Tuning a minibinder against an OsmC family peroxiredoxin

The target is an OsmC family peroxiredoxin with this sequence: MAVQITGKYQGGLKMELRHGPSGTTLTTAAPRDNQGDGSSFSPTDLMAAALGSCIVTTMAIAAQRQAIPFTGADFVIEKHMRSDPRRVDRLPISIRMPAELSEADRDRLEYVAQNCPVARSLLPEIEAVVTFEYPERIPLQASSDTSG

The starting minibinder, which serves as the first reference: GHRGYGGYYYDARDPEVRLFLEFLRRWRERNAGASRQERNRMRTFINRQYARHTRGRRINDADFEATYRALRRRQPDAAEAFRAYYRRLKAALQ

Predicted complex (target, then binder):
């Protein structure tokens, strides 16, 4: 079913958005490099946030369905604008993956991450490079008697 | 459903998905001597090139060529393994 989102212009180049089903709201503000005060996410910042959250959510869903031990992930994404025309140009994202993922699980998670619905909804000209970081150290659960 | 569900859900029974993941596994096994970091970087690179050019569609010859060229520039052995994958996929889809 369709999801309704309503928006109200509040002056000062700011919007209030409401997610119909949940009632949750958020505010946007135009960025400082486009006449705004930069006090919150801009509309194009929301595109970056949507990509990052979509990638992690897609991996989590795949992990749940395949019993992959996906304990969590963090991301950092940068939004890079271009001019003429003004649009999002690049969305490089770095994702810190959980420890203890097998090589096969990494293959599966990275496959779905690269195909998340938001990524597929972006203009092909937008460069959305995803980098995955895996912890270097394997937890020593069987021999951690001093920790616990 | 197959590939029509995008990144939230995919069908592991789809021969493209199955054979592509098998290609990644075989490539990884042949590169067991490389550092873990280098294997991880290459996995990410392969997946990114594949997704970039196919964009969620069934891979076609043009997507294959573009992906193959990107892989060849980075690691010729991976490009040849990718070509073998594509041949098997085309055979499976006949």
């Amino acid at each position: 079913m369709a999801v309704q989102i309503t928006g109200k212009y509040q002056g000062g180049l700011k919007m209030e958005l409401r997610h119909g089903p949940s009632g949750t709201t958020l505010t946007t503000a135009a960025p400082r490099d486009n006449q705004g005060d930069g006090s919150s996410f801009s509309p194009t910042d929301l595109m970056a946030a949507a990509l990052g959250s979509c990638i992690v959510t897609t991996m989590a869903i795949a992990a749940q369905r395949q019993a992959i031990p996906f304990t969590g992930a963090d991301f950092v994404i940068e939004k890079h604008m271009r001019s003429d025309p003004r649009r999002v140009d690049r969305l490089p994202i770095s994702i810190r993956m959980p420890a203890e993922l097998s090589e096969a699980d990494r293959d599966r998670l990275e496959y779905v991450a690269q195909n998340c619905p938001v990524a597929r909804s972006l203009l092909p000209e937008i460069e959305a490079v995803v980098t995955f970081e895996y912890p270097e150290r394997i937890p020593l659960q069987a021999s951690s008697d001093t920790s616990g | 459903g197959h590939r029509g569900y995008g990144g939230y859900y995919y069908d592991a029974r789809d021969p493209e998905v199955r054979l592509f993941l098998e290609f990644l596994r075989r490539w990884r096994e042949r590169n067991a001597g490389a550092s873990r970091q280098e294997r991880n970087r290459m996995r990410t690179f392969i997946n990114r090139q594949y997704a970039r050019h196919t964009r969620g569609r069934r891979i076609n010859d043009a997507d294959f060529e573009a992906t193959y060229r990107a892989l060849r520039r980075r690691q010729p052995d991976a490009a040849e393994a990718f070509r073998a994958y594509y041949r098997r996929l085309k055979a499976a889809l006949q």

All structures and binding changes here come from a model's prediction of each variant's interface, not from measurement.

What does Arg43Thr do in the binder's second helix? Result: computed binding goes down sharply. In the reference, Arg43 forms salt bridges with the target's Glu103 and Asp107 and rests against Glu110 and the like-charged Arg106. With threonine, the model cannot place the binder reliably. A short, neutral side chain probably lacks the reach and charge that this acidic patch calls for.

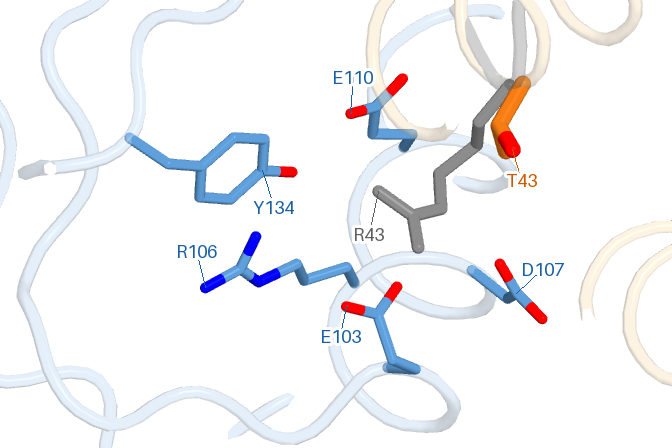
Arg43Thr laid onto the reference pose, with the old side chain in gray, the new one in orange, and target residues including Glu103, Asp107 and Glu110 in blue. Here and below, any dashes link polar atoms that lie close in one sampled model; some don't hold up in repeat predictions, and the text doesn't count them.

How does Phe20Leu fare in the first helix? Result: the calculation strongly disfavors it. Phe20 lies against the target's Tyr111, and the leucine variant has no dependable bound arrangement. Both side chains are hydrophobic, so the size and flat face of the ring seem to matter.

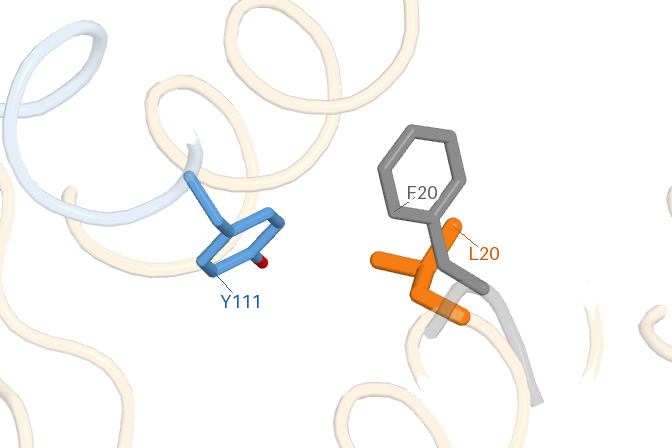
Phe20Leu laid onto the reference pose, beside target Tyr111.

What about Ala12Glu, in the loop before the first helix? Result: computed binding goes up, and this variant becomes the reference. Alanine makes no lasting contact, whereas glutamate forms a salt bridge with the target's Arg108, a likely source of the gain. Elsewhere, target Tyr111 gains contact with binder Asn47 and loses it with Leu21.

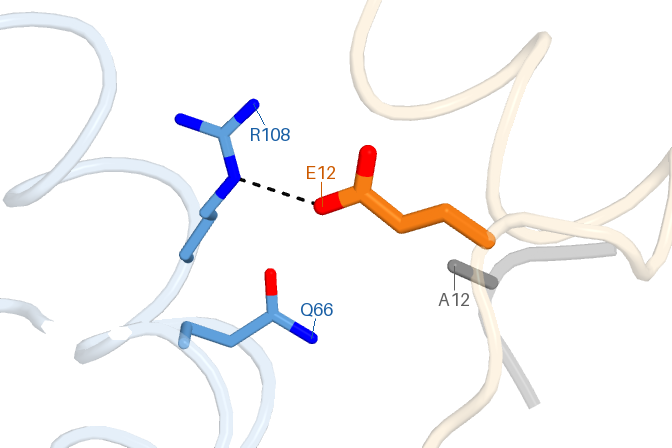
Ala12Glu with target Gln66 and Arg108.

What happens with Val17Ser in the first helix? Result: the substitution is disfavored by the calculation. Val17 only grazes the target's Tyr111, yet with serine the binder's placement becomes uncertain. So light a contact hardly explains the loss, though a small polar residue might unsettle the local packing.

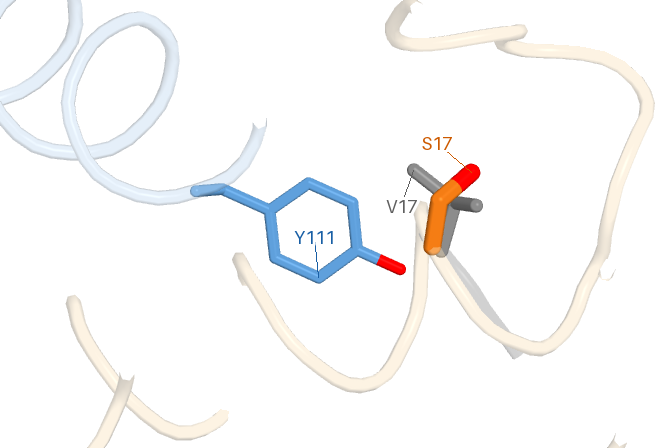
Val17Ser near target Tyr111.

Back in the loop, how does Glu12Tyr compare? Result: computed binding falls, so Glu12 stays. Tyrosine gives up the salt bridge to target Arg108 and leans on target Gln66, which binder Tyr10 stops touching. Binder Asn47 also parts from target Tyr111. With both alanine and tyrosine ranking below glutamate, negative charge looks more useful here than bulk.

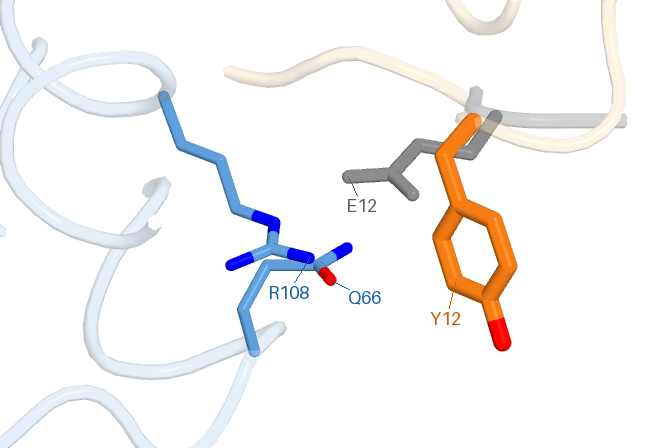
Glu12Tyr with target Gln66 and Arg108.

What is the effect of Asn40Asp in the second helix? Result: the calculation favors it, making this the new reference. Asn40 hydrogen-bonds to the target's Arg106 and sits against Tyr134. Aspartate, nearly identical in shape, keeps both partners and forms a salt bridge with Arg106, which apparently outweighs having the target's negative Glu103 nearby. Binder Arg36 also gains a salt bridge to Glu103, and binder Arg48 a hydrogen bond to the backbone of target Val130.

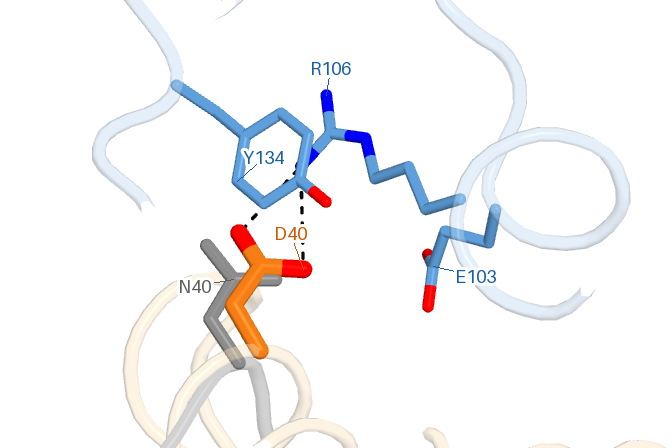
Asn40Asp among target Glu103, Arg106 and Tyr134.

How does Arg43Met + Arg48Lys turn out, with both substitutions in the second helix? Result: computed binding drops steeply, and neither is kept. In the reference, Arg43 pairs with the target's Glu103, Asp107 and Glu110, while Arg48 bonds to the Val130 backbone. The variant yields no trustworthy complex. Losing the charge at position 43 is a plausible cause, given Arg43Thr, but the effect of Lys48 cannot be separated out.

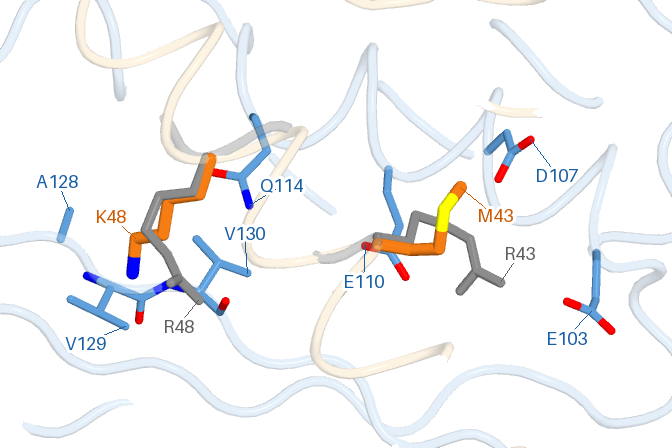
Arg43Met + Arg48Lys laid onto the reference pose, with target residues including Glu103, Asp107, Glu110 and Val130.

What does Arg36Glu + Arg52Gly do along the same helix? Result: computed binding is essentially unchanged, and the reference stands. Arg36 pairs with the target's Glu103 while lying near the positive Arg106. Glu36 reverses this, pairing with Arg106 while lying near the negative Glu103. Position 52 has no regular target contact either way. The charge swap may be an even trade, or glycine, which tends to loosen helices, may cancel a gain.

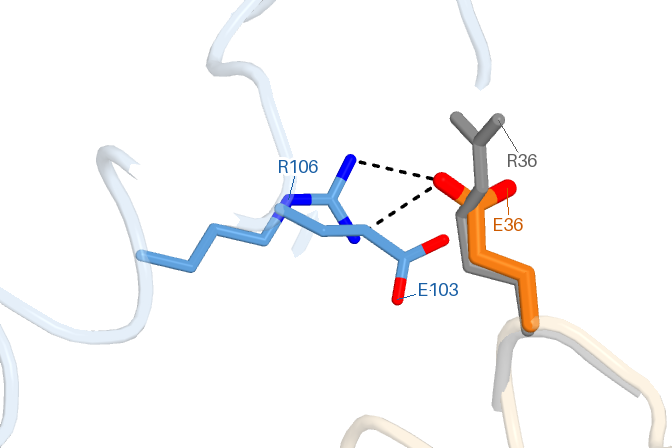
The Arg36Glu substitution with target Glu103 and Arg106.

How does the interface respond to Thr44His? Result: this variant is heavily disfavored by the calculation. Thr44, in the second helix, hydrogen-bonds to the target's Glu110 through both backbone and side chain and nestles against Phe132. Histidine only brushes those residues, and the binder shifts. Its Asn47 gains a hydrogen bond to Glu110, but Tyr9, Tyr10 and Arg36 lose contacts with target Arg65, Tyr111 and Glu103, respectively. The ring is probably too large for this spot.

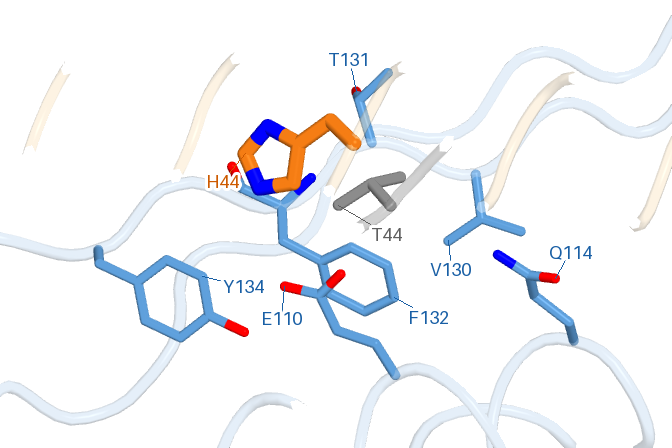
Thr44His with target residues including Glu110, Gln114 and Phe132.

What comes of Leu21Phe + Asp40Asn? Result: computed binding rises, and both substitutions enter the reference. In the first helix, Phe21 keeps leucine's contacts with target Asp107 and Arg108 and also reaches Tyr111. Asn40 returns from a salt bridge to a hydrogen bond with target Arg106, still touching Tyr134. Binder Arg36 and Arg39 lose salt bridges to target Glu103, and binder Tyr10 loses a hydrogen bond to Arg108. Added aromatic packing is a reasonable explanation, since aspartate earlier outranks asparagine at position 40, but no variant tests Phe21 alone.

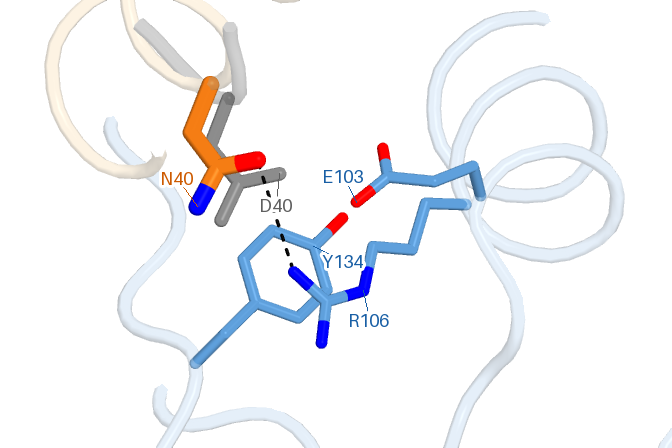
The Asp40Asn substitution with target Glu103, Arg106 and Tyr134.

Where does Arg28Lys, in the first helix, rank? Result: computed binding falls a long way. Arg28 forms salt bridges with the target's Glu103 and Asp107, and with lysine the model finds no convincing fit. Positive charge alone is evidently not enough. Arginine's longer reach and broad, hydrogen-bonding tip may be what lets it span the two acids.

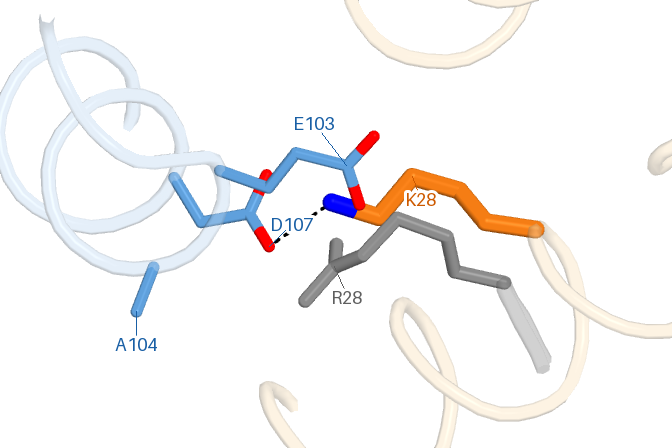
Arg28Lys with target Glu103, Ala104 and Asp107.

What does Arg36Glu do by itself in the current reference? Result: it is favored by the calculation and carried forward. Position 36 exchanges a salt bridge with the target's Glu136 for one with Arg106. Binder Arg39 regains its pairing with target Glu103, while Arg43 adds packing against Asp107 and a salt bridge to Glu110. The earlier, neutral variant with Glu36 also has Leu21, Asp40 and Gly52. Perhaps an acid at 36 adds less when Asp40 already engages Arg106, or perhaps the glycine hides the benefit.

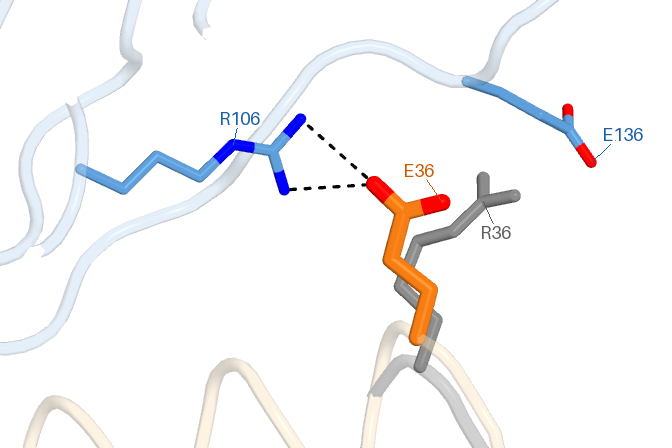
Arg36Glu with target Arg106 and Glu136.

How about Gly7Tyr + Arg48Asn? Result: computed binding goes down, and the pair is set aside. Tyr7, in the opening loop, makes only glancing contact with the target's Arg65. Asn48 keeps the hydrogen bond to the target's Val130 backbone and hydrogen-bonds to Gln114, where arginine lay against it. However, binder Thr44 loses its backbone bond to target Glu110, and Asn47 and Tyr50 come away from target Tyr111. Those losses may explain the decline, though they cannot be assigned to either substitution.

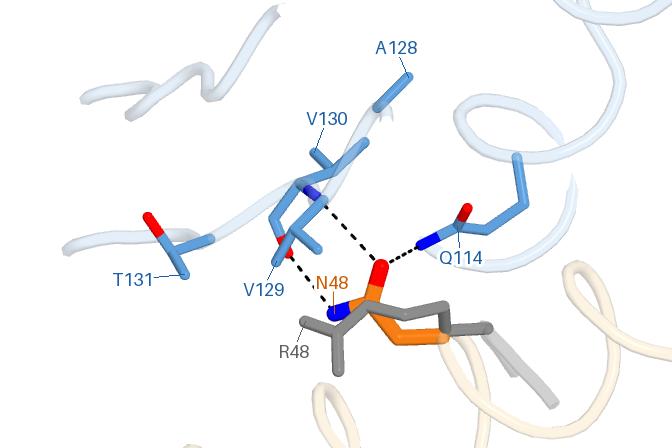
The Arg48Asn substitution with target residues including Gln114, Val129 and Val130.

What follows from Glu36Tyr? Result: the calculation disfavors it by a wide margin, so Glu36 remains. Tyrosine hydrogen-bonds to the target's Arg106 and the backbone of Pro135, and lies along Arg106 and Arg137. But the salt bridge is gone, binder Arg43 loses its packing against target Asp107 and its bridge to Glu110, and binder Asn47 leaves target Tyr111. The new contacts appear to be poor compensation for disturbing the charged network.

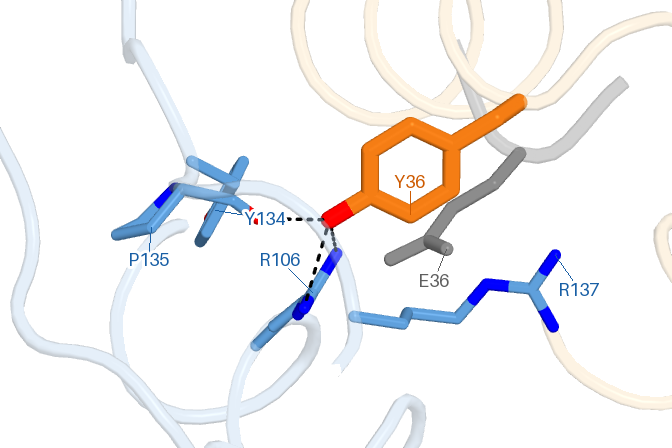
Glu36Tyr with target Arg106, Tyr134, Pro135 and Arg137.

What does Asn40Tyr do, one helical turn along? Result: computed binding plunges, and the reference keeps Asn40. Asparagine fits against the target's Arg106 and Tyr134, whereas the tyrosine variant cannot be positioned with any certainty. Since both asparagine and aspartate are accommodated, the site probably suits a compact polar group and lacks room for a ring.

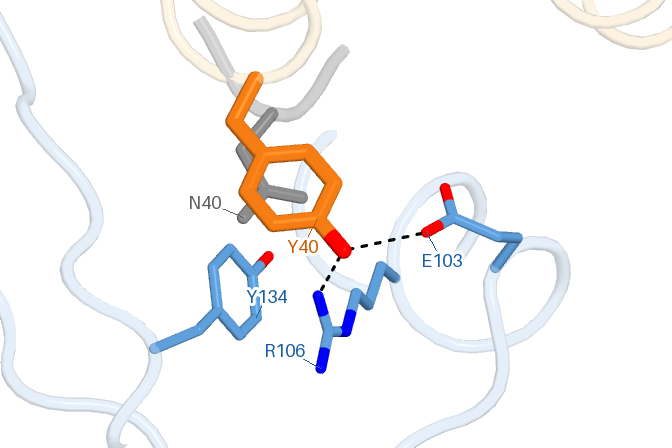
Asn40Tyr with target Glu103, Arg106 and Tyr134.

The best design of the series carries Ala12Glu + Leu21Phe + Arg36Glu, and its computed binding is far above that of the start. Its sequence: GHRGYGGYYYDERDPEVRLFFEFLRRWRERNAGASEQERNRMRTFINRQYARHTRGRRINDADFEATYRALRRRQPDAAEAFRAYYRRLKAALQ

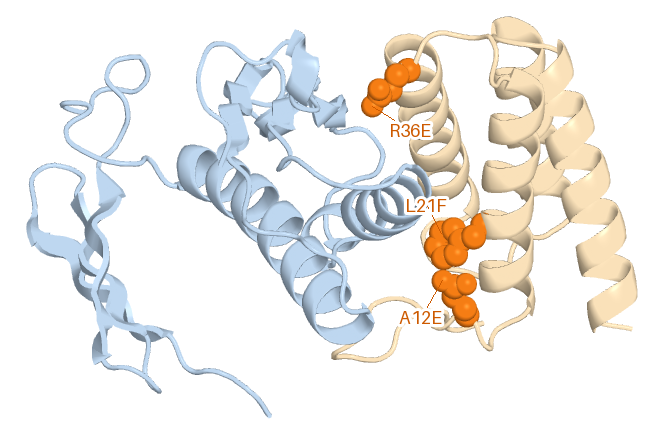
The whole final complex, with the target in pale blue, the binder in pale orange, and the side chains that differ from the start as orange spheres.

The predictions favor a binder that matches this target's charges residue by residue. The target's acidic stripe of Glu103, Asp107 and Glu110 is best met by arginines at binder positions 28 and 43, supported by Arg39. The target's Arg108 and Arg106 are met by glutamates at 12 and 36. Position 40 suits asparagine or aspartate, although acids at both 36 and 40 show no advantage in the one variant that combines them.

The calculation also favors aromatic company for target Tyr111, supplied in the final model by binder Tyr10, Phe20, Phe21 and Tyr50, with the clearest evidence for Phe20. A small hydrogen-bonding threonine suits position 44, and Val17 is worth keeping over serine. The predictions argue against rings at 40 or 44, tyrosine in place of either glutamate, and loss of the charge at 43. Even mild-looking swaps such as Arg28Lys and Phe20Leu carry a large cost in predicted binding.